User: Which surface of the HK97 gp10 family phage protein from Nostocales does this 63-residue minibinder cover?

Target: MGKINIDLSKLNSVINKAFDVAVEAQAEAFQNAIVSDIWEWPRETLRQNSDVVSSPRDIYDTGELYDSLVISRTTNAAEYTWEADYAAIVHDGATTKSCTELPARPWTKVGLEECNASVIMQQQLNKYL

Starting binder: QFFQPLVVTIDALGVRRTAIILYKLARGDKKLREKAIEEAGKNVPIYAMPVEEDRKRRAAENQ

Model: It covers the edge of a target strand, around Ala78 to Trp82, and the largely hydrophobic faces of the neighbouring helices. The binder's first strand pairs with that edge, while its first two helices lie against target residues including Leu11, Ile15, Met121 and Leu125. All structures and binding outcomes here are computed predictions, not measurements. Each design is compared with the parent, the best design up to that point.

User: What does Arg16Asn+Ala19Trp+Ile46Gln do to the binder?

Model: It ranks far worse. In the parent, Arg16 hydrogen-bonds to target Asn12, Asn16 and Asn76, Ala19 grazes target Leu11 and Ile15, and Ile46 rests on target Leu112. The variant cannot be placed reliably, so lost hydrogen bonds, crowding by tryptophan and lost hydrophobic contact all remain possible causes.

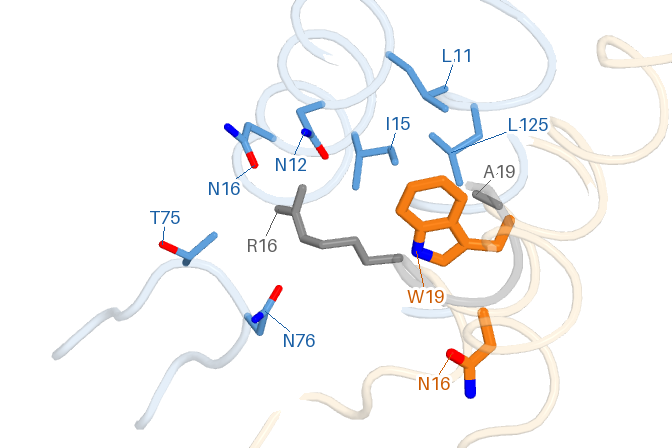
Arg16Asn and Ala19Trp are overlaid on the parent's pose near target Leu11, Asn12, Ile15 and Asn16, with old side chains gray, new ones orange and target residues blue. Each close-up shows one of several predicted models, with close polar atoms joined by dashes; a bond that most other predictions lack is treated as absent in the text.

User: And Gln4Glu, in the opening loop?

Model: This substitution is predicted to be harmful. Gln4 makes backbone hydrogen bonds with target Asp85 and Ala88. Glutamate could make them too, but its charge may be repelled by Asp85, a tentative explanation because the variant's position is uncertain.

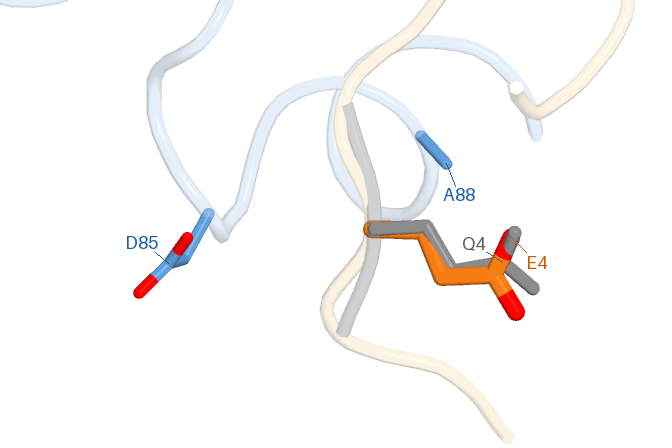
Gln4Glu is shown beside target Asp85 and Ala88.

User: How does Leu6Tyr fare?

Model: The modelled interface improves greatly, and this design becomes the parent. On the first strand, leucine contacts target Trp82, Ala87, Ala88, His91 and Trp107. Tyrosine keeps the backbone bond to Trp82, trades packing against that residue for contact with target Thr108, and adds a hydrogen bond to His91. Its larger ring probably fills the site better while offering a polar partner to the histidine.

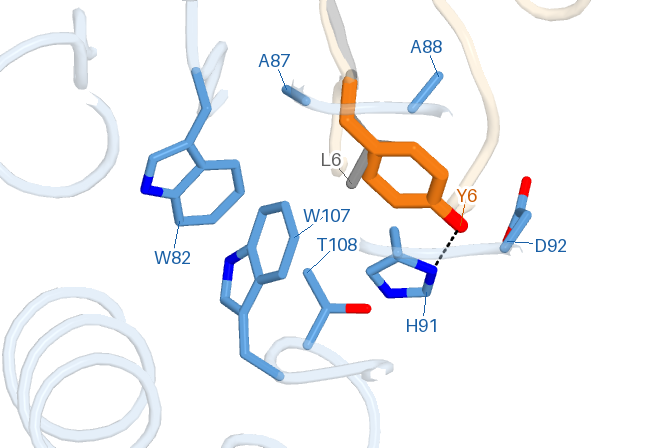
Leu6Tyr is shown among target Trp82, His91, Trp107 and Thr108.

User: What about Gln1Arg+Phe3Lys+Tyr6Asn?

Model: That design ranks far worse, with no dependable placement. The parent's Gln1 and Phe3 lie on the target patch around Tyr86 and Ile89, next to the site that binder Tyr6 fills. Replacing that tyrosine with a small amide is a plausible cause, though the substitutions act together here.

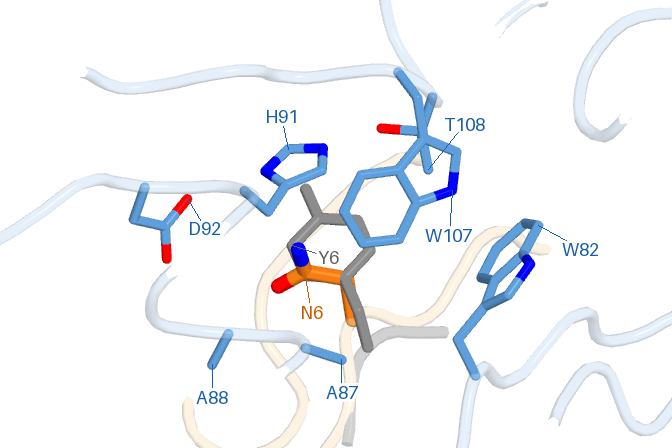
Tyr6Asn is shown with target Trp82, His91 and Trp107.

User: What happens with Ala19Phe, in the first helix?

Model: The ranking is essentially unchanged, so the parent stays. Where alanine only brushes target Leu11 and Ile15, phenylalanine settles against both and reaches target Leu125 and Leu129. Binder Ile37 meanwhile loses its contact with Leu129, which may offset the gain.

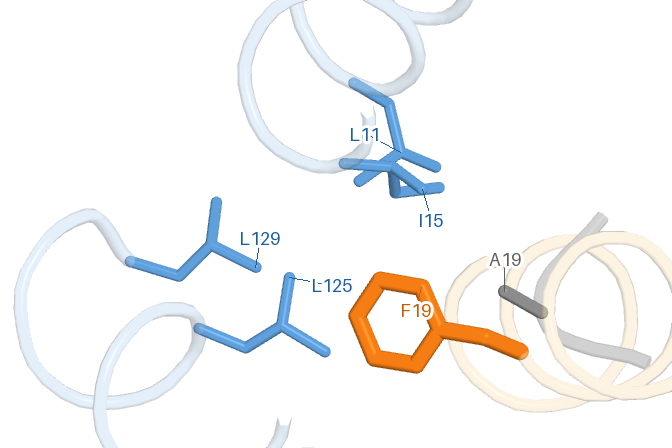
Ala19Phe is shown between target Leu11, Ile15, Leu125 and Leu129.

User: And Val7Lys, on the first strand?

Model: It is predicted to be harmless, but brings no advantage and is not kept. Valine's contact with target Glu79 becomes a salt bridge. Such charge pairs often yield little at a surface, where water competes for both partners.

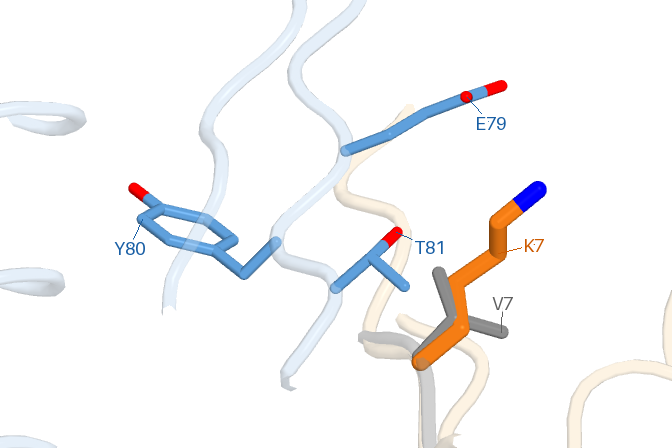
Val7Lys is shown alongside target Glu79, Tyr80 and Thr81.

User: How does Gln1Met+Leu13Asn+Lys42Asp compare?

Model: The modelled interface deteriorates sharply. In the parent, Gln1 touches target Ala88, Ile89 and Ala94, Leu13 has packing and a backbone bond with target Asn76, and Lys42 skims target Ser118 and Gln122. None of the replacements holds a consistent contact. The binder shifts, separating its Phe3 from target Tyr86 and its Tyr23 from target Leu11. No single substitution can be blamed.

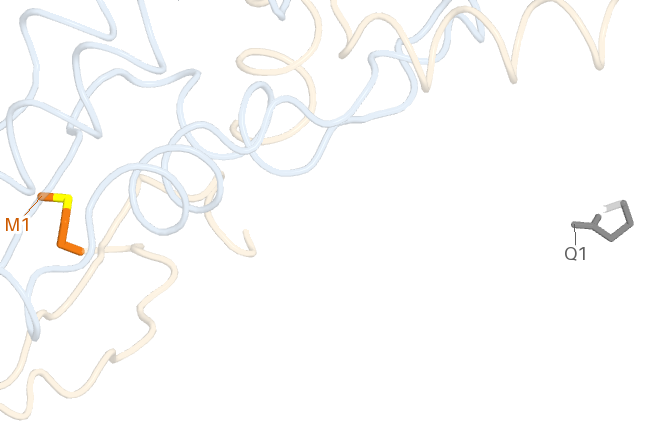
Gln1Met is shown with the parent overlaid on the new pose and no target residue near enough to draw.

User: What does Ile10Lys+Asp11Thr+Ala19Ile do?

Model: It ranks far worse, and its binding geometry is uncertain. Binder Asp11 and Ala19 hardly engage the target, whereas Ile10 nestles among target Phe19, Gln26, Tyr80 and Ala117. A charge in that mostly nonpolar site is the likeliest problem, although it is not tested alone.

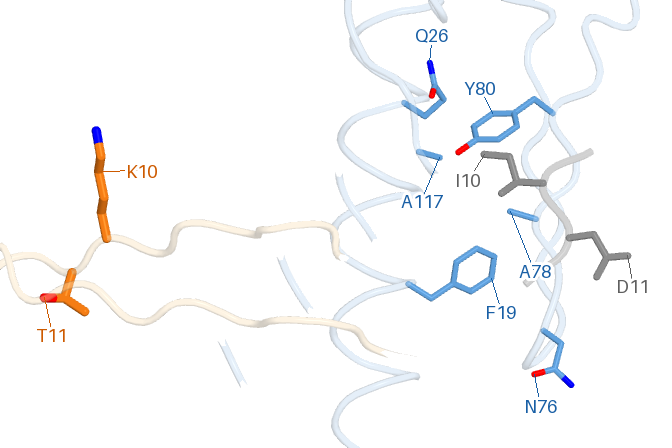
Ile10Lys and Asp11Thr are overlaid on the parent's pose near target Phe19, Gln26, Asn76 and Tyr80.

User: And Phe2Trp?

Model: It makes no real difference, and phenylalanine stays. Either ring in this loop position only grazes target Ala88 and Ile89, so the added bulk seems to have little to press against.

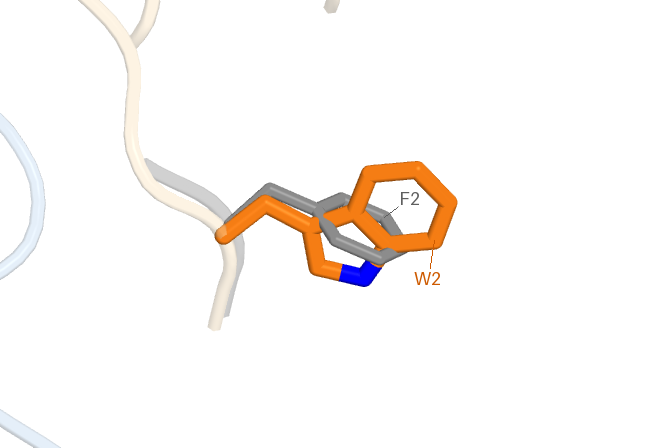
Phe2Trp is shown with no target residue close enough to draw.

User: What about Tyr6Val?

Model: This is predicted to be very harmful. Valine retains the backbone bond to target Trp82 and much of the packing, but loses the hydrogen bond to target His91 and the contact with target Thr108. Binder Gln1 and Ile10 also lose some contact. Since leucine also ranks far below tyrosine, the site appears to reward a long aromatic side chain with a polar tip.

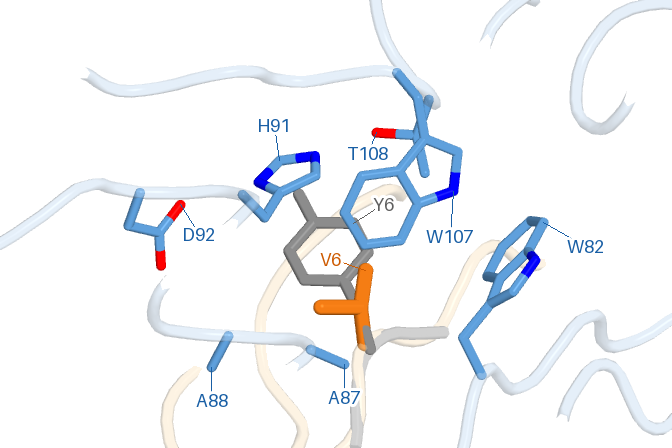
Tyr6Val is shown among target Trp82, His91, Trp107 and Thr108.

User: How does Val8Arg fare?

Model: It ranks far worse. Val8 pairs its backbone with target Tyr80 and points into a pocket lined by target Phe30, Tyr80, Trp82 and Thr108. The variant has no trustworthy pose, but arginine is probably too long and too polar for that space.

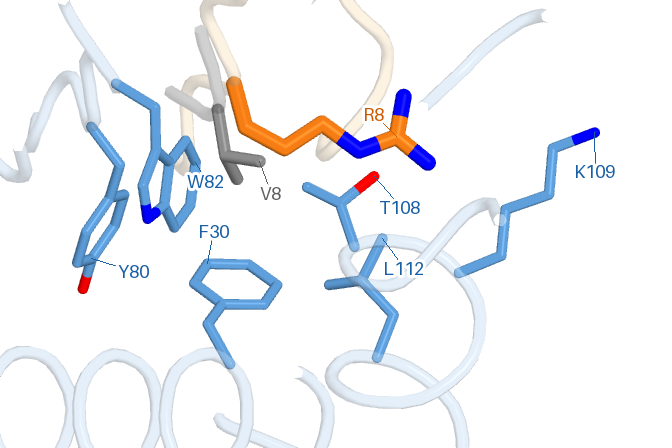
Val8Arg is shown with target Phe30, Tyr80, Trp82 and Thr108.

User: And Glu38Gln, in the second helix?

Model: The modelled interface holds level, and the parent is unchanged. Glutamate lightly touches target Asn126, and glutamine does likewise while also brushing target Gln122. Charge seems unimportant at this peripheral position.

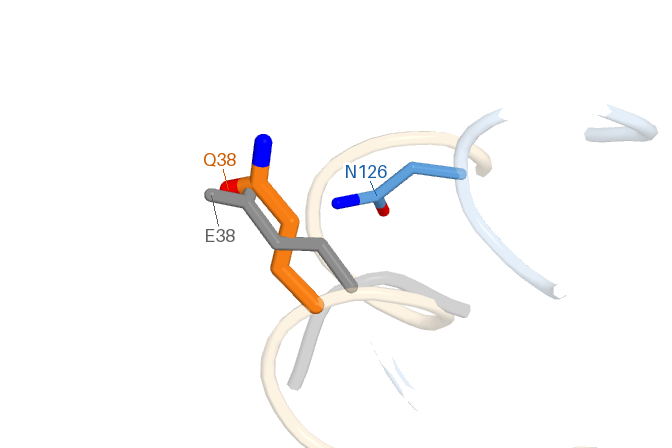
Glu38Gln is shown near target Asn126.

User: What happens with Phe3Trp?

Model: It ranks about the same and is not carried forward. Tryptophan covers target Asp85, Tyr86 and Ile89 just as phenylalanine does, finding no new partner, while binder Gln1 slips off target Ala88 and Ile89.

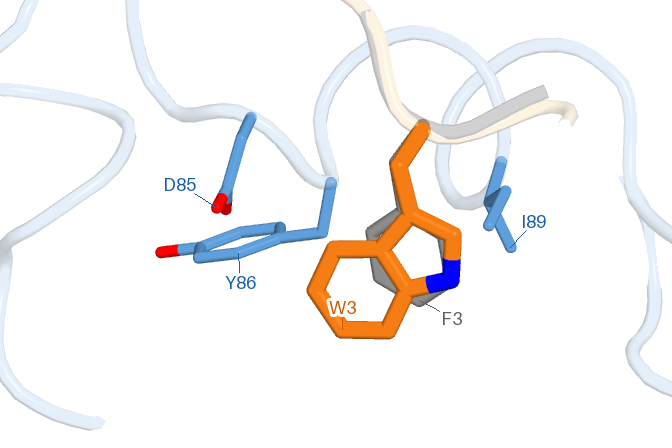
Phe3Trp is shown against target Asp85, Tyr86 and Ile89.

User: And Phe3Tyr?

Model: The predicted effect is neutral, so the parent stands. The ring meets the same target residues, and its added hydroxyl finds no hydrogen bond across the interface.

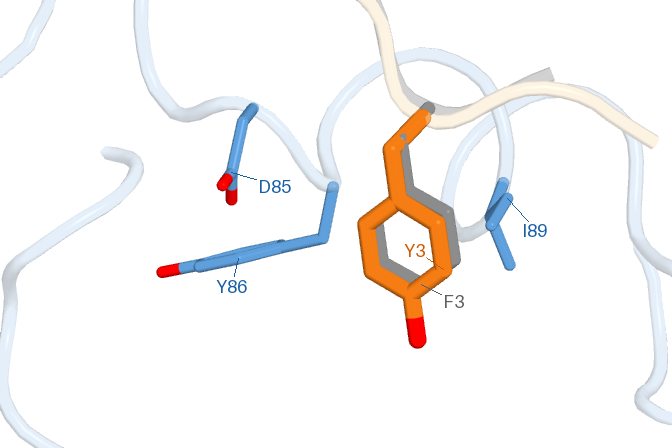
Phe3Tyr is shown beside target Asp85, Tyr86 and Ile89.

User: What about Phe3Lys by itself?

Model: It is predicted to be harmless, though it is not adopted. Lysine keeps contact with target Asp85 and Ile89 but loses Tyr86, and binder Gln1 gains a hydrogen bond to target Asp92. Position 3 apparently needs no ring, which strengthens the suspicion that Tyr6Asn hurts the earlier combination containing this lysine.

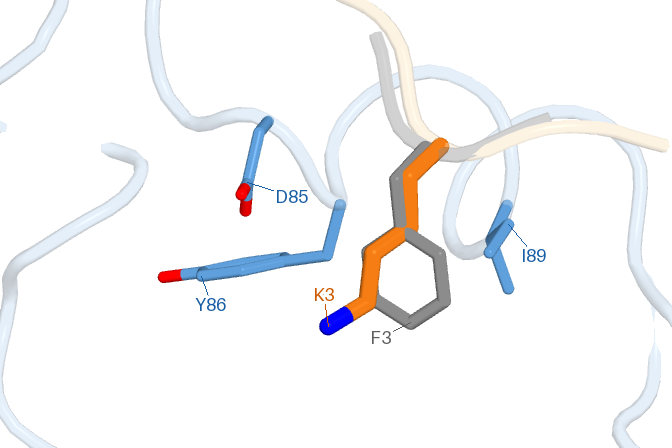
Phe3Lys is shown with target Asp85, Tyr86 and Ile89.

User: How does Val15Phe+Ala19Phe+Glu34Arg compare?

Model: It ranks better and becomes the parent. Binder Phe15 keeps valine's contact with target Met121 and extends to Leu125, while binder Phe19 spans target Leu11, Ile15, Leu125 and Leu129. Binder Arg34 just reaches target Asn126, where glutamate has no lasting contact. Fuller coverage of the hydrophobic helix faces is a reasonable explanation. However, Ala19Phe alone is neutral and the other substitutions are not isolated, so the credit belongs to the combination.

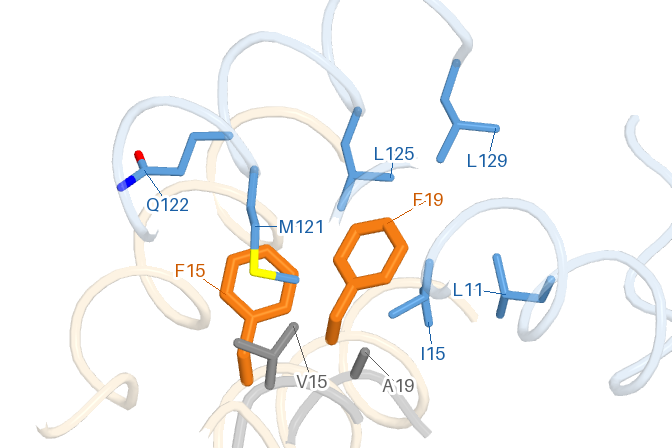
Val15Phe and Ala19Phe are shown against target Leu11, Ile15, Met121, Leu125 and Leu129.

User: What does Val7Lys do on this parent?

Model: The ranking hardly moves, and valine stays. Here valine only skims target Glu79, Tyr80 and Thr81, while lysine lies against Glu79 and forms a salt bridge. Again, that pairing brings no predicted benefit.

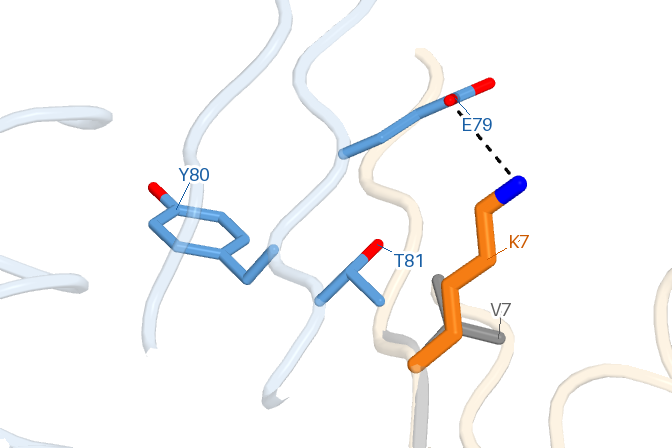
Val7Lys is shown next to target Glu79, Tyr80 and Thr81.

User: Which design is best overall?

Model: The one carrying Leu6Tyr+Val15Phe+Ala19Phe+Glu34Arg, which ranks far better than the start and has a confidently predicted interface.

Its sequence: QFFQPYVVTIDALGFRRTFIILYKLARGDKKLRRKAIEEAGKNVPIYAMPVEEDRKRRAAENQ

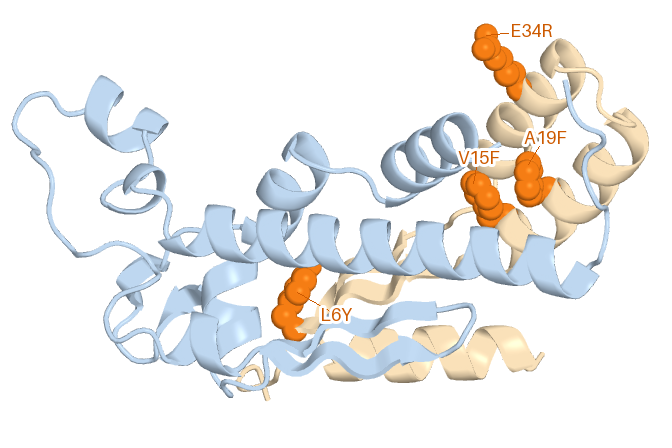
The whole complex is shown with the target pale blue, the binder pale orange and side chains that differ from the start as orange spheres.

User: So what does this target want from a binder?

Model: The predictions favor a strand whose backbone pairs with target Ala78, Tyr80 and Trp82, anchored by binder positions 6, 8 and 10. Tyrosine at 6 has the clearest support, lying against target Trp107 and Thr108 and hydrogen-bonding to His91. Positions 8 and 10 appear suited to nonpolar side chains such as valine and isoleucine.

On the binder's first helix, the predictions favor phenylalanines at 15 and 19 over the hydrophobic surface around target Leu125, a gain seen only together with Glu34Arg. The best design also retains the hydrogen bonds of its Arg16 and the packing of its Leu13 and Ile46, each changed only in combinations that rank far worse.

Binder positions 2, 3, 7 and 38 tolerate the substitutions tried without benefiting. The predictions argue against a smaller side chain at 6, glutamate at 4 near target Asp85, and long charged residues at 8 and probably 10.